# A nanobody on the helical face of an HPt domain

The surface this nanobody covers is built mostly from helices. Leucines, methionines and other nonpolar side chains form its middle, with acidic residues around the rim. It belongs to an HPt domain-containing protein from Oceanospirillaceae, and the sequence here may be just one domain of that protein.

Target: MIDLDSLNMLKDIMEEEFQPLIELYIRDSDRRFPEMRQALQEGDCESVRMTVHSFKGASSNVCAVELAEQAYSVEKMAIAGDTAHLRGAIDELEQSYLRVRQQLNSLL

Starting nanobody: QVQLVESGGGLVQAGGSLRLSCAASGFTFPPILMAWYRQAPGKEREWVAAITWLYDITRYADSVKGRFTISRDNAKNTVYLQMNSLKPEDTAVYYCNVISPSRSSGLEEYWGQGTQVTVSA

Backbone model:
């Protein structure tokens, strides 16, 4: 899910500031999945869209481009109001995120 | 097509200040990291400061800490380097550097053409 060479390059440039960057990403991303599920339970596809849009941008910034592309697919479903498929898509996205989170933690 | 355009260089007396700007455009993905490098005559290019796109986390070379500040403006897609308390040893061509994600190669690195900063005694 992550290009480790790219992430190590970022780590080398940022040195001691790499850990705070990754910790903030994980903190924010961990909060976004319950937020998306709550919004979906309320039928609020626009809040799902906004939340996954932010997750997409953040994921690309930690070199998780494939995760960001998967987030974009979920964003498109939210734009379309496709509530029938959104729950499953959010679940799959979280599984991918958890693998990325594990990779990121291994570099701290 | 990604373009980086530096401006704000010039001649200043020691103790003075300059503000460099780097206007960035044409990215497929948002940048990850924006930085300033400098190259003095006869020396290798050296890193000066960096800021992350996500959360605006900054880092500085020891030689400029407390004197230089990197910042950015999302609305203008512009990164800045505020240089205070300038010294003759800060004389160099200053380059804007941007790193962004690439689907095929992980990261792509872009450089501006540079702007001259000259600090007189």
């Amino acid at each position: 899910m992550i290009d480790l060479d790219s992430l190590n390059m970022l780590k080398d440039i940022m040195e001691e500031e790499f850990q705070p960057l990754i910790e903030l990403y994980i903190r924010d991303s961990d909060r976004r999945f319950p937020e998306m599920r709550q919004a979906l339970q309320e039928g609020d596809c626009e809040s799902v869209r906004m939340t996954v849009h932010s997750f997409k941008g953040a994921s690309s910034n930690v070199c998780a481009v494939e995760l960001a592309e998967q987030a974009y697919s979920v964003e498109k479903m939210a734009i379309a109001g496709d509530t029938a498929h959104l729950r499953g898509a959010i679940d799959e996205l979280e599984q991918s995120y958890l693998r990325v989170r594990q990779q990121l933690n291994s570099l701290l | 097509q990604v373009q980086l355009v530096e401006s704000g260089g010039g001649l200043v007396q020691a103790g003075g200040s300059l503000r460099l700007s780097c206007a960035a455009s044409g990215f497929t993905f948002p940048p990850i990291l924006m930085a300033w490098y400098r190259q003095a005559p006869g020396k290798e290019r050296e890193w000066v400061a960096a800021i992350t796109w996500l959360y605006d986390i900054t880092r500085y070379a020891d030689s400029v800490k407390g004197r230089f500040t990197i910042s950015r403006d999302n609305a203008k897609n512009t990164v800045y380097l505020q240089m205070n308390s300038l010294k003759p040893e800060d004389t160099a061509v200053y380059y804007c550097n941007v790193i962004s994600p690439s689907r095929s190669s992980g990261l792509e690195e872009y450089w501006g053409q540079g702007t001259q900063v000259t600090v007189s005694a």

Residues are numbered sequentially along each chain, not by an antibody scheme. All structures and outcomes here come from computation, and none from experiment. Each design is made from the best one so far, called the parent, and compared with it.

## CDR2 and the surface around target L21

The first replacement is Y55→W. The binder's tyrosine lies against target L21, L24, Y25 and D28, with hydrogen bonds to D28 and the L24 backbone. The swap is predicted to be tolerated, with no clear gain, so the parent stays. Tryptophan gives up the backbone bond but keeps the one to D28, covers the same nonpolar residues and reaches target A58 and N61. Either aromatic ring with a hydrogen-bond donor seems to suit the site.

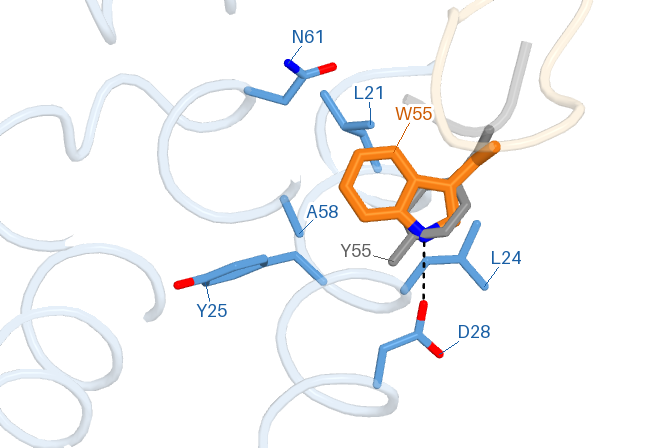
Y55→W beside target L21, L24, Y25 and D28, with the old side chain gray, the new one orange and target residues blue. In every panel, a dashed line is a polar contact in that particular model; some don't hold up in repeat predictions, and the text doesn't count them.

The next design combines L33→V, T52→L and R59→K. In the parent, L33 touches target L10, I13 and M14, and T52 touches M14. R59 rests on M14, hydrogen-bonds to the I13 backbone and forms a salt bridge with E15. Predicted binding is weaker. Valine only grazes M14, while leucine adds target L21. Lysine pairs with E15 and E16 but loses the backbone bond, perhaps because it lacks arginine's broad set of donors. The loss cannot be assigned to any one replacement.

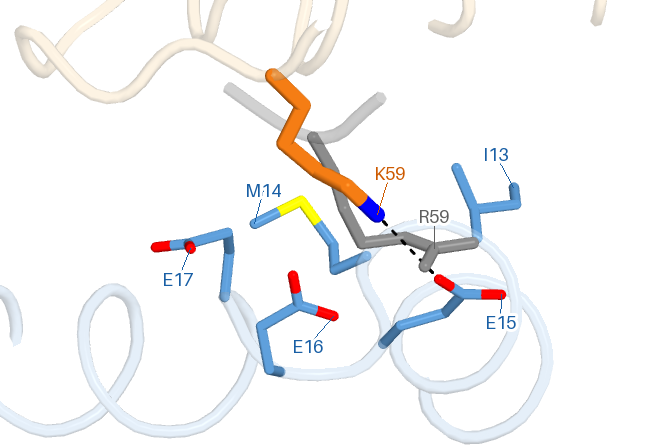
R59→K near target I13, M14, E15, E16 and E17.

L54→Y comes with R103→Y and S105→N. The binder's L54 sits among target L21, Y25, A58 and N61, R103 forms a salt bridge with E69, and S105 brushes D3 and S6. The result is a large predicted loss. New hydrogen bonds link Y54 to target R32 and N105 to E66, but Y54 leaves L21 and Y25, and the E69 salt bridge disappears. The polar gains apparently do not cover these losses.

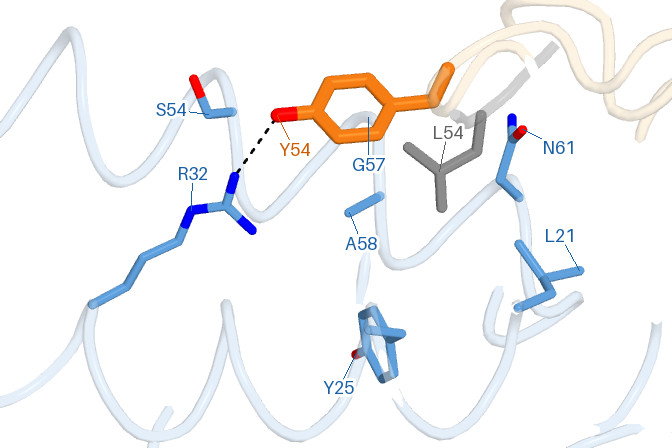
L54→Y among target L21, Y25, R32, A58 and N61.

L54→F changes that same leucine, lodged between target L21, Y25, A58 and N61, on its own. The calculation disfavors it. Phenylalanine holds on to A58 and N61 but, like tyrosine, loses L21 and Y25, and neighboring Y55 loses its bond to the L24 backbone. A branched aliphatic side chain probably fits here better than a flat ring.

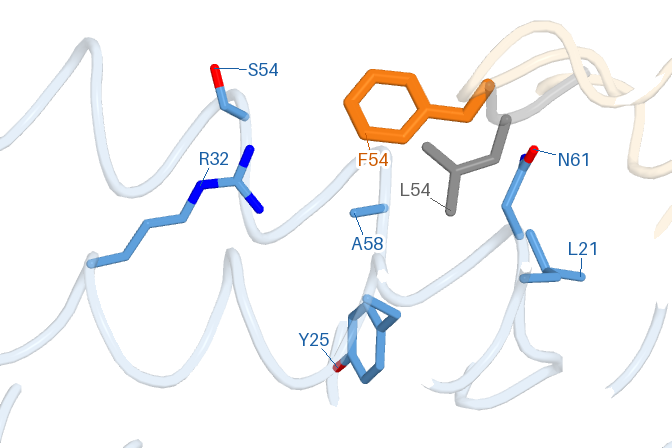
L54→F with target L21, Y25, A58 and N61.

## The N-terminal edge and the acidic turn

In CDR3, G106→K replaces a glycine that only skims target D3 and S6. Predicted binding is essentially unchanged, and the parent is retained. The lysine forms salt bridges with D3 and D5, but exposed ion pairs compete with water, which may explain why they add so little.

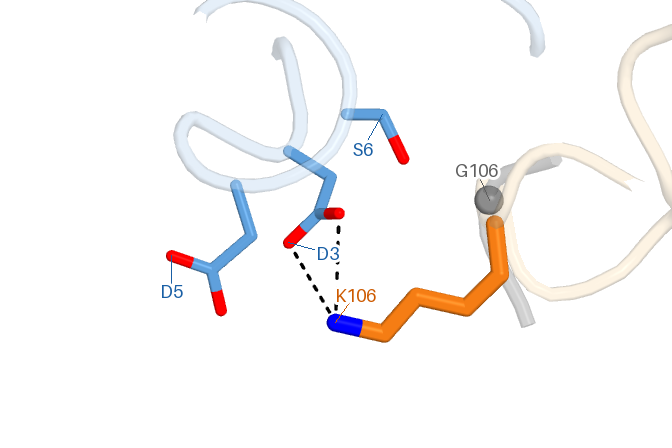
G106→K beside target D3, D5 and S6.

Back in CDR2, I57→Y alters a residue touching target M14, E17 and L21. This is predicted to be damaging. The ring picks up P20 but leaves M14, and binder L33 loses L10 and M14. Its bulk may disturb the fit of the neighboring side chains.

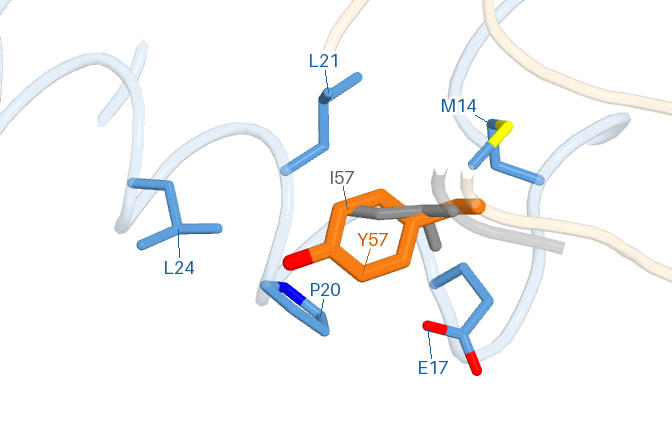
I57→Y near target M14, E17, P20 and L21.

## Across the central face

F29→Y, Y55→L and L107→F span all three binding loops. F29 touches target V65, Y55 occupies the site by L24 and D28, and L107 lies on S6 and M9 with a backbone hydrogen bond to S6. Predicted binding is far weaker, and the model cannot place the nanobody reliably. Leucine at 55 cannot make tyrosine's side-chain hydrogen bonds, a plausible cause, though the other replacements may contribute.

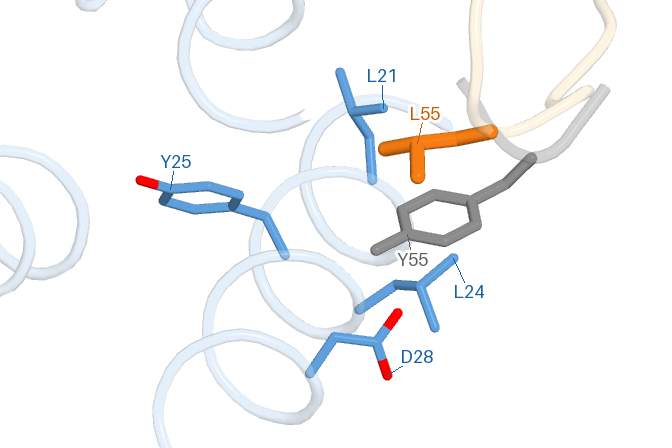
Y55→L with target L21, L24, Y25 and D28.

W53→S removes a large binder side chain that makes only glancing contact with target N61. It brings a predicted gain, and this design becomes the parent. Serine hardly touches N61 either. Elsewhere, binder L107 gains target C63, while P31 loses its hydrogen bond to N61, I32 loses L10 and P101 loses S60. The contacts do not explain the gain, though shedding unused bulk may let the loops settle.

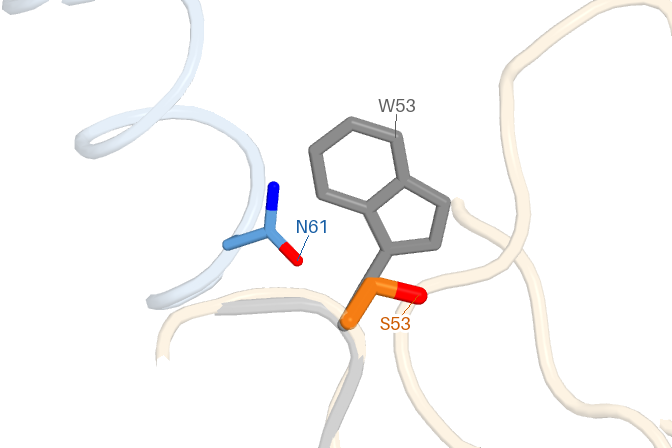
W53→S next to target N61.

On this parent come I32→P, T52→I and G106→A. I32 touches target N61, T52 touches M14, and G106 is at the fringe of D3 and S6. The calculation strongly disfavors the set and finds no dependable binding arrangement. Proline could distort CDR1, and isoleucine removes threonine's hydroxyl, but neither effect is isolated.

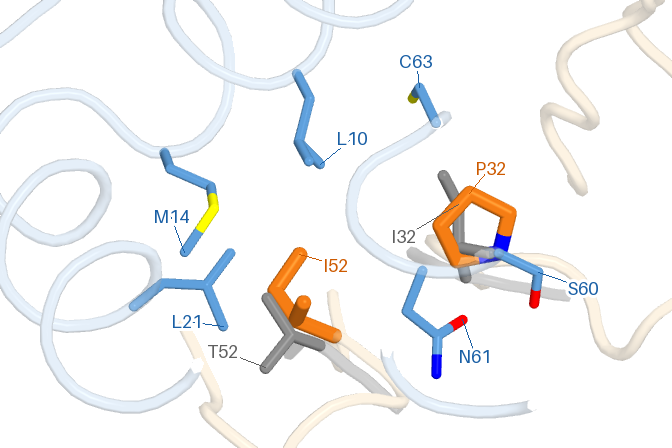
T52→I and I32→P near target L10, M14, L21 and N61.

Another design carries A50→S, I57→S and L107→R. A50 lightly contacts target I13 and M14, I57 meets M14, E17 and L21, and L107 covers S6, M9 and C63. The predicted loss is large. The nanobody shifts on the target, and binder L54 loses A58 and its hydrogen bond to N61. S50 makes no lasting contact, S57 hydrogen-bonds to E17, and R107 pairs with D5 but leaves C63. Trading nonpolar cover for polar links at the rim seems a poor exchange.

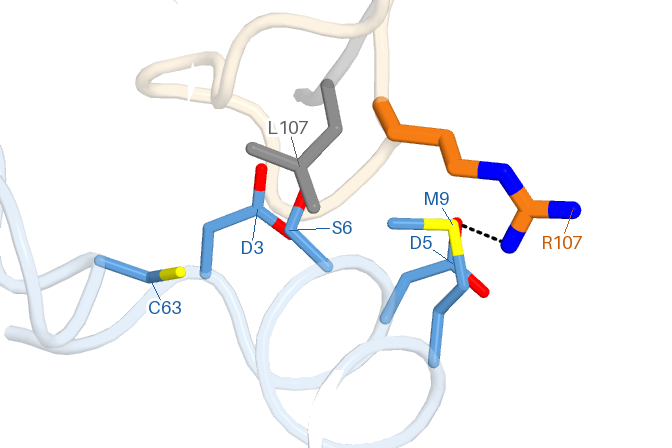
L107→R among target D3, D5, S6, M9 and C63.

## CDR3 and CDR1 along the first helix

I99→A, G106→K and E109→Q all fall in CDR3. Each old residue has only marginal contact in the parent: I99 with target M9 and I13, G106 with D3 and S6, and E109 with M9. The combination is predicted to be advantageous and becomes the parent. Q109 now rests against M9, while A99 and K106 stay marginal. Removing a negative charge and adding a positive one may suit this acidic target, though G106→K alone made no difference earlier.

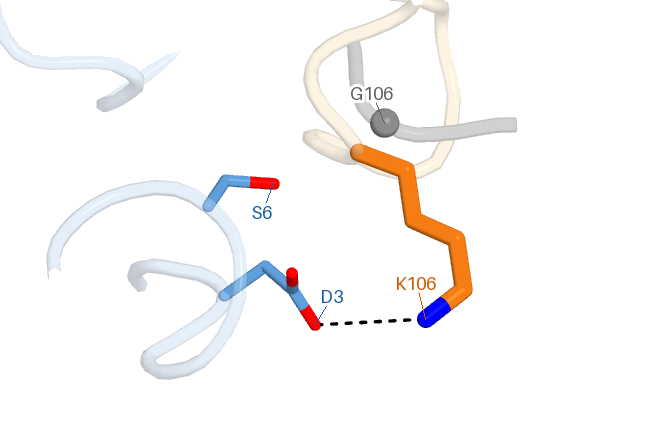
G106→K near target D3 and S6.

Next are F29→Y, L33→A and P101→L. F29 and P101 both touch target V65, and L33 spans L10, I13 and M14. Predicted binding is stronger, and all three are carried forward. Y29 has no consistent contact and A33 keeps only I13, but L101 covers both C63 and V65. Binder L107 gains L10 and R59 adds a salt bridge to E16, although L54 loses Y25 and its hydrogen bond to N61. Better packing by CDR3 may be responsible, but the replacements cannot be credited separately.

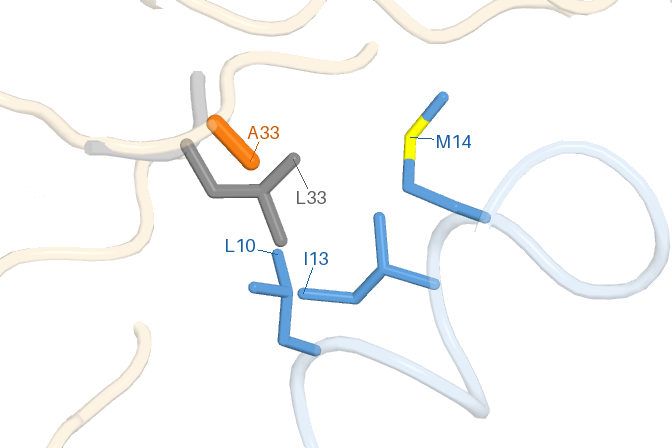
L33→A facing target L10, I13 and M14.

## The CDR2 site and its outskirts

T58→A trims a binder threonine that just reaches target E17. The calculation is indifferent, so the parent stands. Alanine is equally peripheral, suggesting that this side chain contributes little.

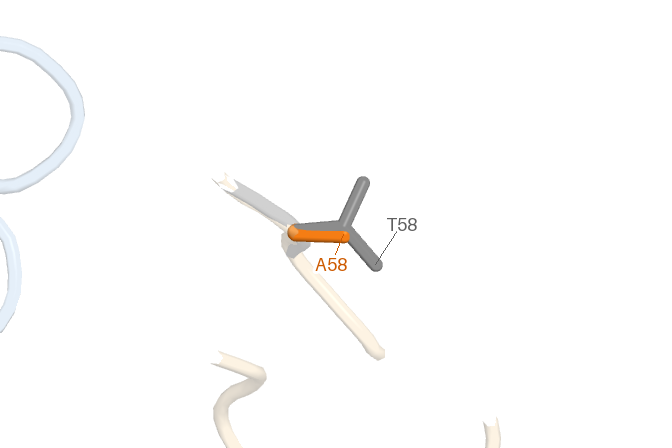
T58→A, with no target residue close enough to be drawn.

Y55→R returns to the tyrosine that contacts target L21, L24, Y25 and D28 and hydrogen-bonds to L24 and D28. Predicted binding drops sharply. Arginine forms a salt bridge with D28 and still touches L24, but loses L21, Y25 and the backbone bond. Since tryptophan was tolerated, the site appears to need an aromatic surface, for which a matching charge is no substitute.

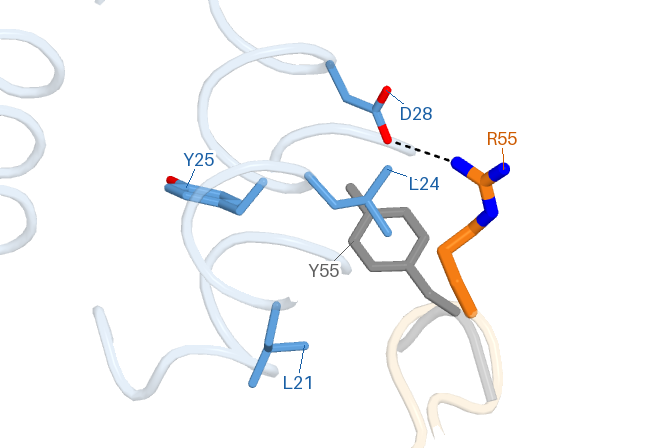
Y55→R beside target L21, L24, Y25 and D28.

S102→D changes a CDR3 serine with no regular target partner. The predicted effect is neutral, and it is not kept. Aspartate finds no partner either, so its charge probably stays in solvent.

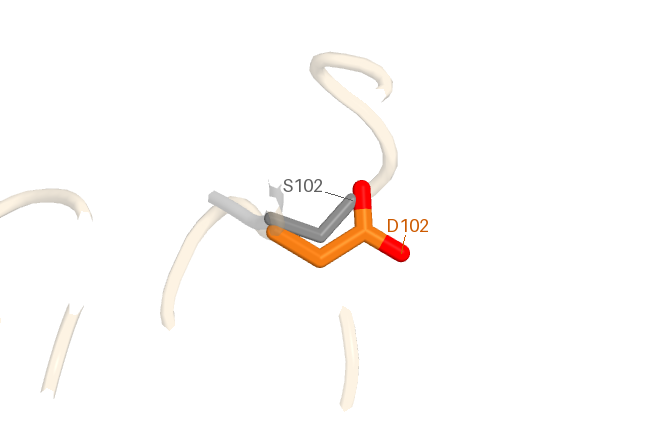
S102→D, with no target residue near enough to show.

P30→G, D56→G and I57→L follow. Of the old residues, only I57 consistently meets the target, at E17 and L21. The set is predicted to be tolerated, without displacing the parent. Both glycines stay clear of the target, while leucine keeps L21 and exchanges E17 for P20 and L24. A similarly sized aliphatic residue seems able to do the same job.

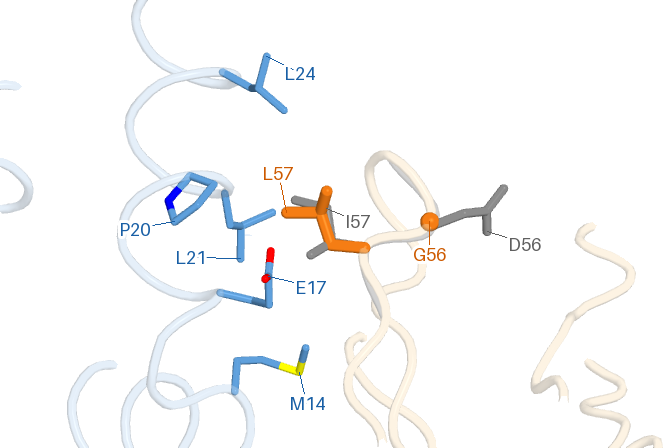
I57→L and D56→G near target E17, P20, L21 and L24.

Y55→Q, R59→K and L107→A alter well-connected residues. Y55 fills the site by target L24 and D28, R59 runs along M14 to E17 with salt bridges to E15 and E16, and L107 covers S6, M9, L10 and C63. The design is predicted to be severely damaging, and no trustworthy complex emerges. Losing both the aromatic ring and the leucine likely strips too much nonpolar contact, though the individual costs are unknown.

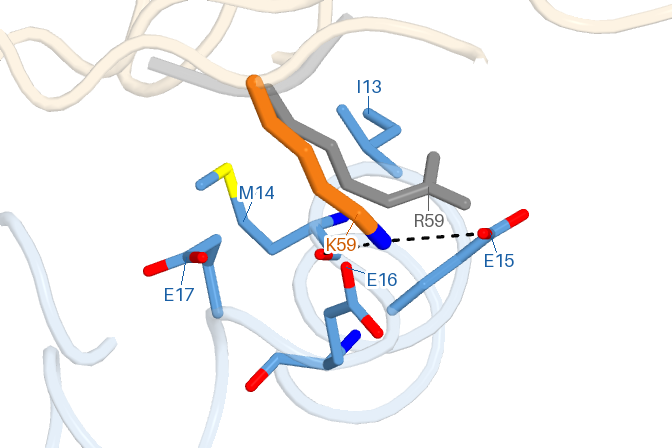
R59→K with target M14, E15, E16 and E17.

D56→G, I57→L and S102→D are then combined. D56 and S102 lack stable target contacts, while I57 touches E17 and L21. Predicted binding is about level with the parent, which stays. L57 again meets target P20, L21 and L24, the other two remain unengaged, and binder L101 loses V65. This fits their earlier tolerance.

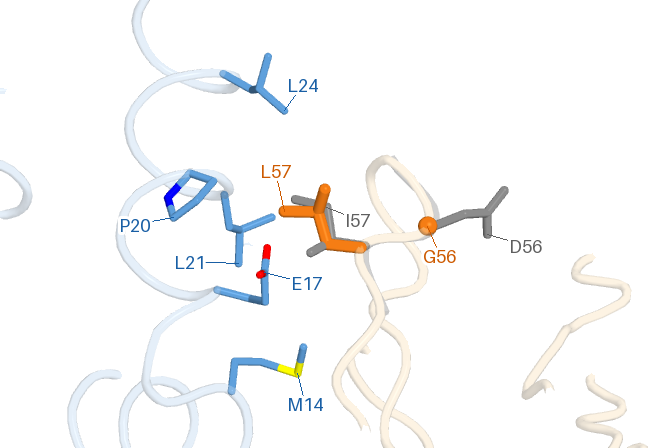
I57→L and D56→G alongside target E17, P20, L21 and L24.

## What this surface asks of a binder

The best design carries F29→Y, L33→A, W53→S, I99→A, P101→L, G106→K and E109→Q. Its interface is modelled with confidence, and its predicted binding is far stronger than that of the start.

Final nanobody: QVQLVESGGGLVQAGGSLRLSCAASGFTYPPIAMAWYRQAPGKEREWVAAITSLYDITRYADSVKGRFTISRDNAKNTVYLQMNSLKPEDTAVYYCNVASLSRSSKLEQYWGQGTQVTVSA

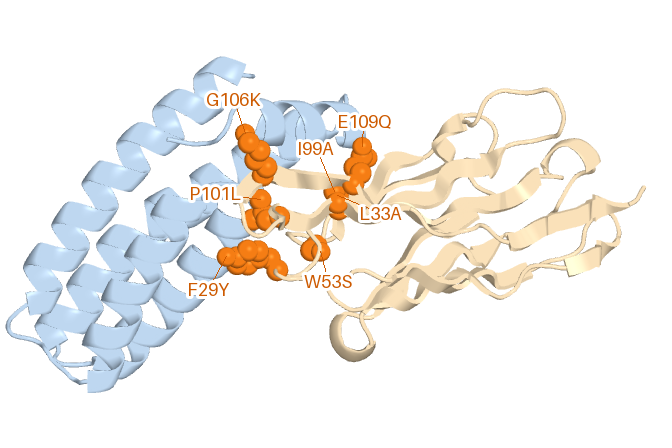
The final complex, with the target pale blue, the binder pale orange and the side chains that differ from the start as orange spheres.

The predictions favor a close nonpolar fit of CDR2 around target L21, L24 and Y25. Binder position 55 wants an aromatic residue that can hydrogen-bond to D28, either tyrosine or tryptophan. Position 54 does better with leucine than with a ring, and 57 suits isoleucine or leucine.

Elsewhere, the favored design has T52 on target M14, R59 pairing with E15 and E16, and I32 on L10 and N61. In CDR3, L107 spans S6, M9, L10 and C63, L101 covers C63 and V65, and Q109 meets M9 and I13. Every design that changed 32, 52, 59 or 107 was disfavored, but always with other replacements present, so keeping those residues is the cautious choice.

Small residues are accommodated at binder positions 33, 53 and 99, with serine favored over tryptophan at 53, while 30, 56, 58 and 102 appear permissive. The calculations argue against aromatic bulk at 54 or 57, against losing the ring at 55, and against giving up nonpolar contact for a salt bridge to the acidic rim.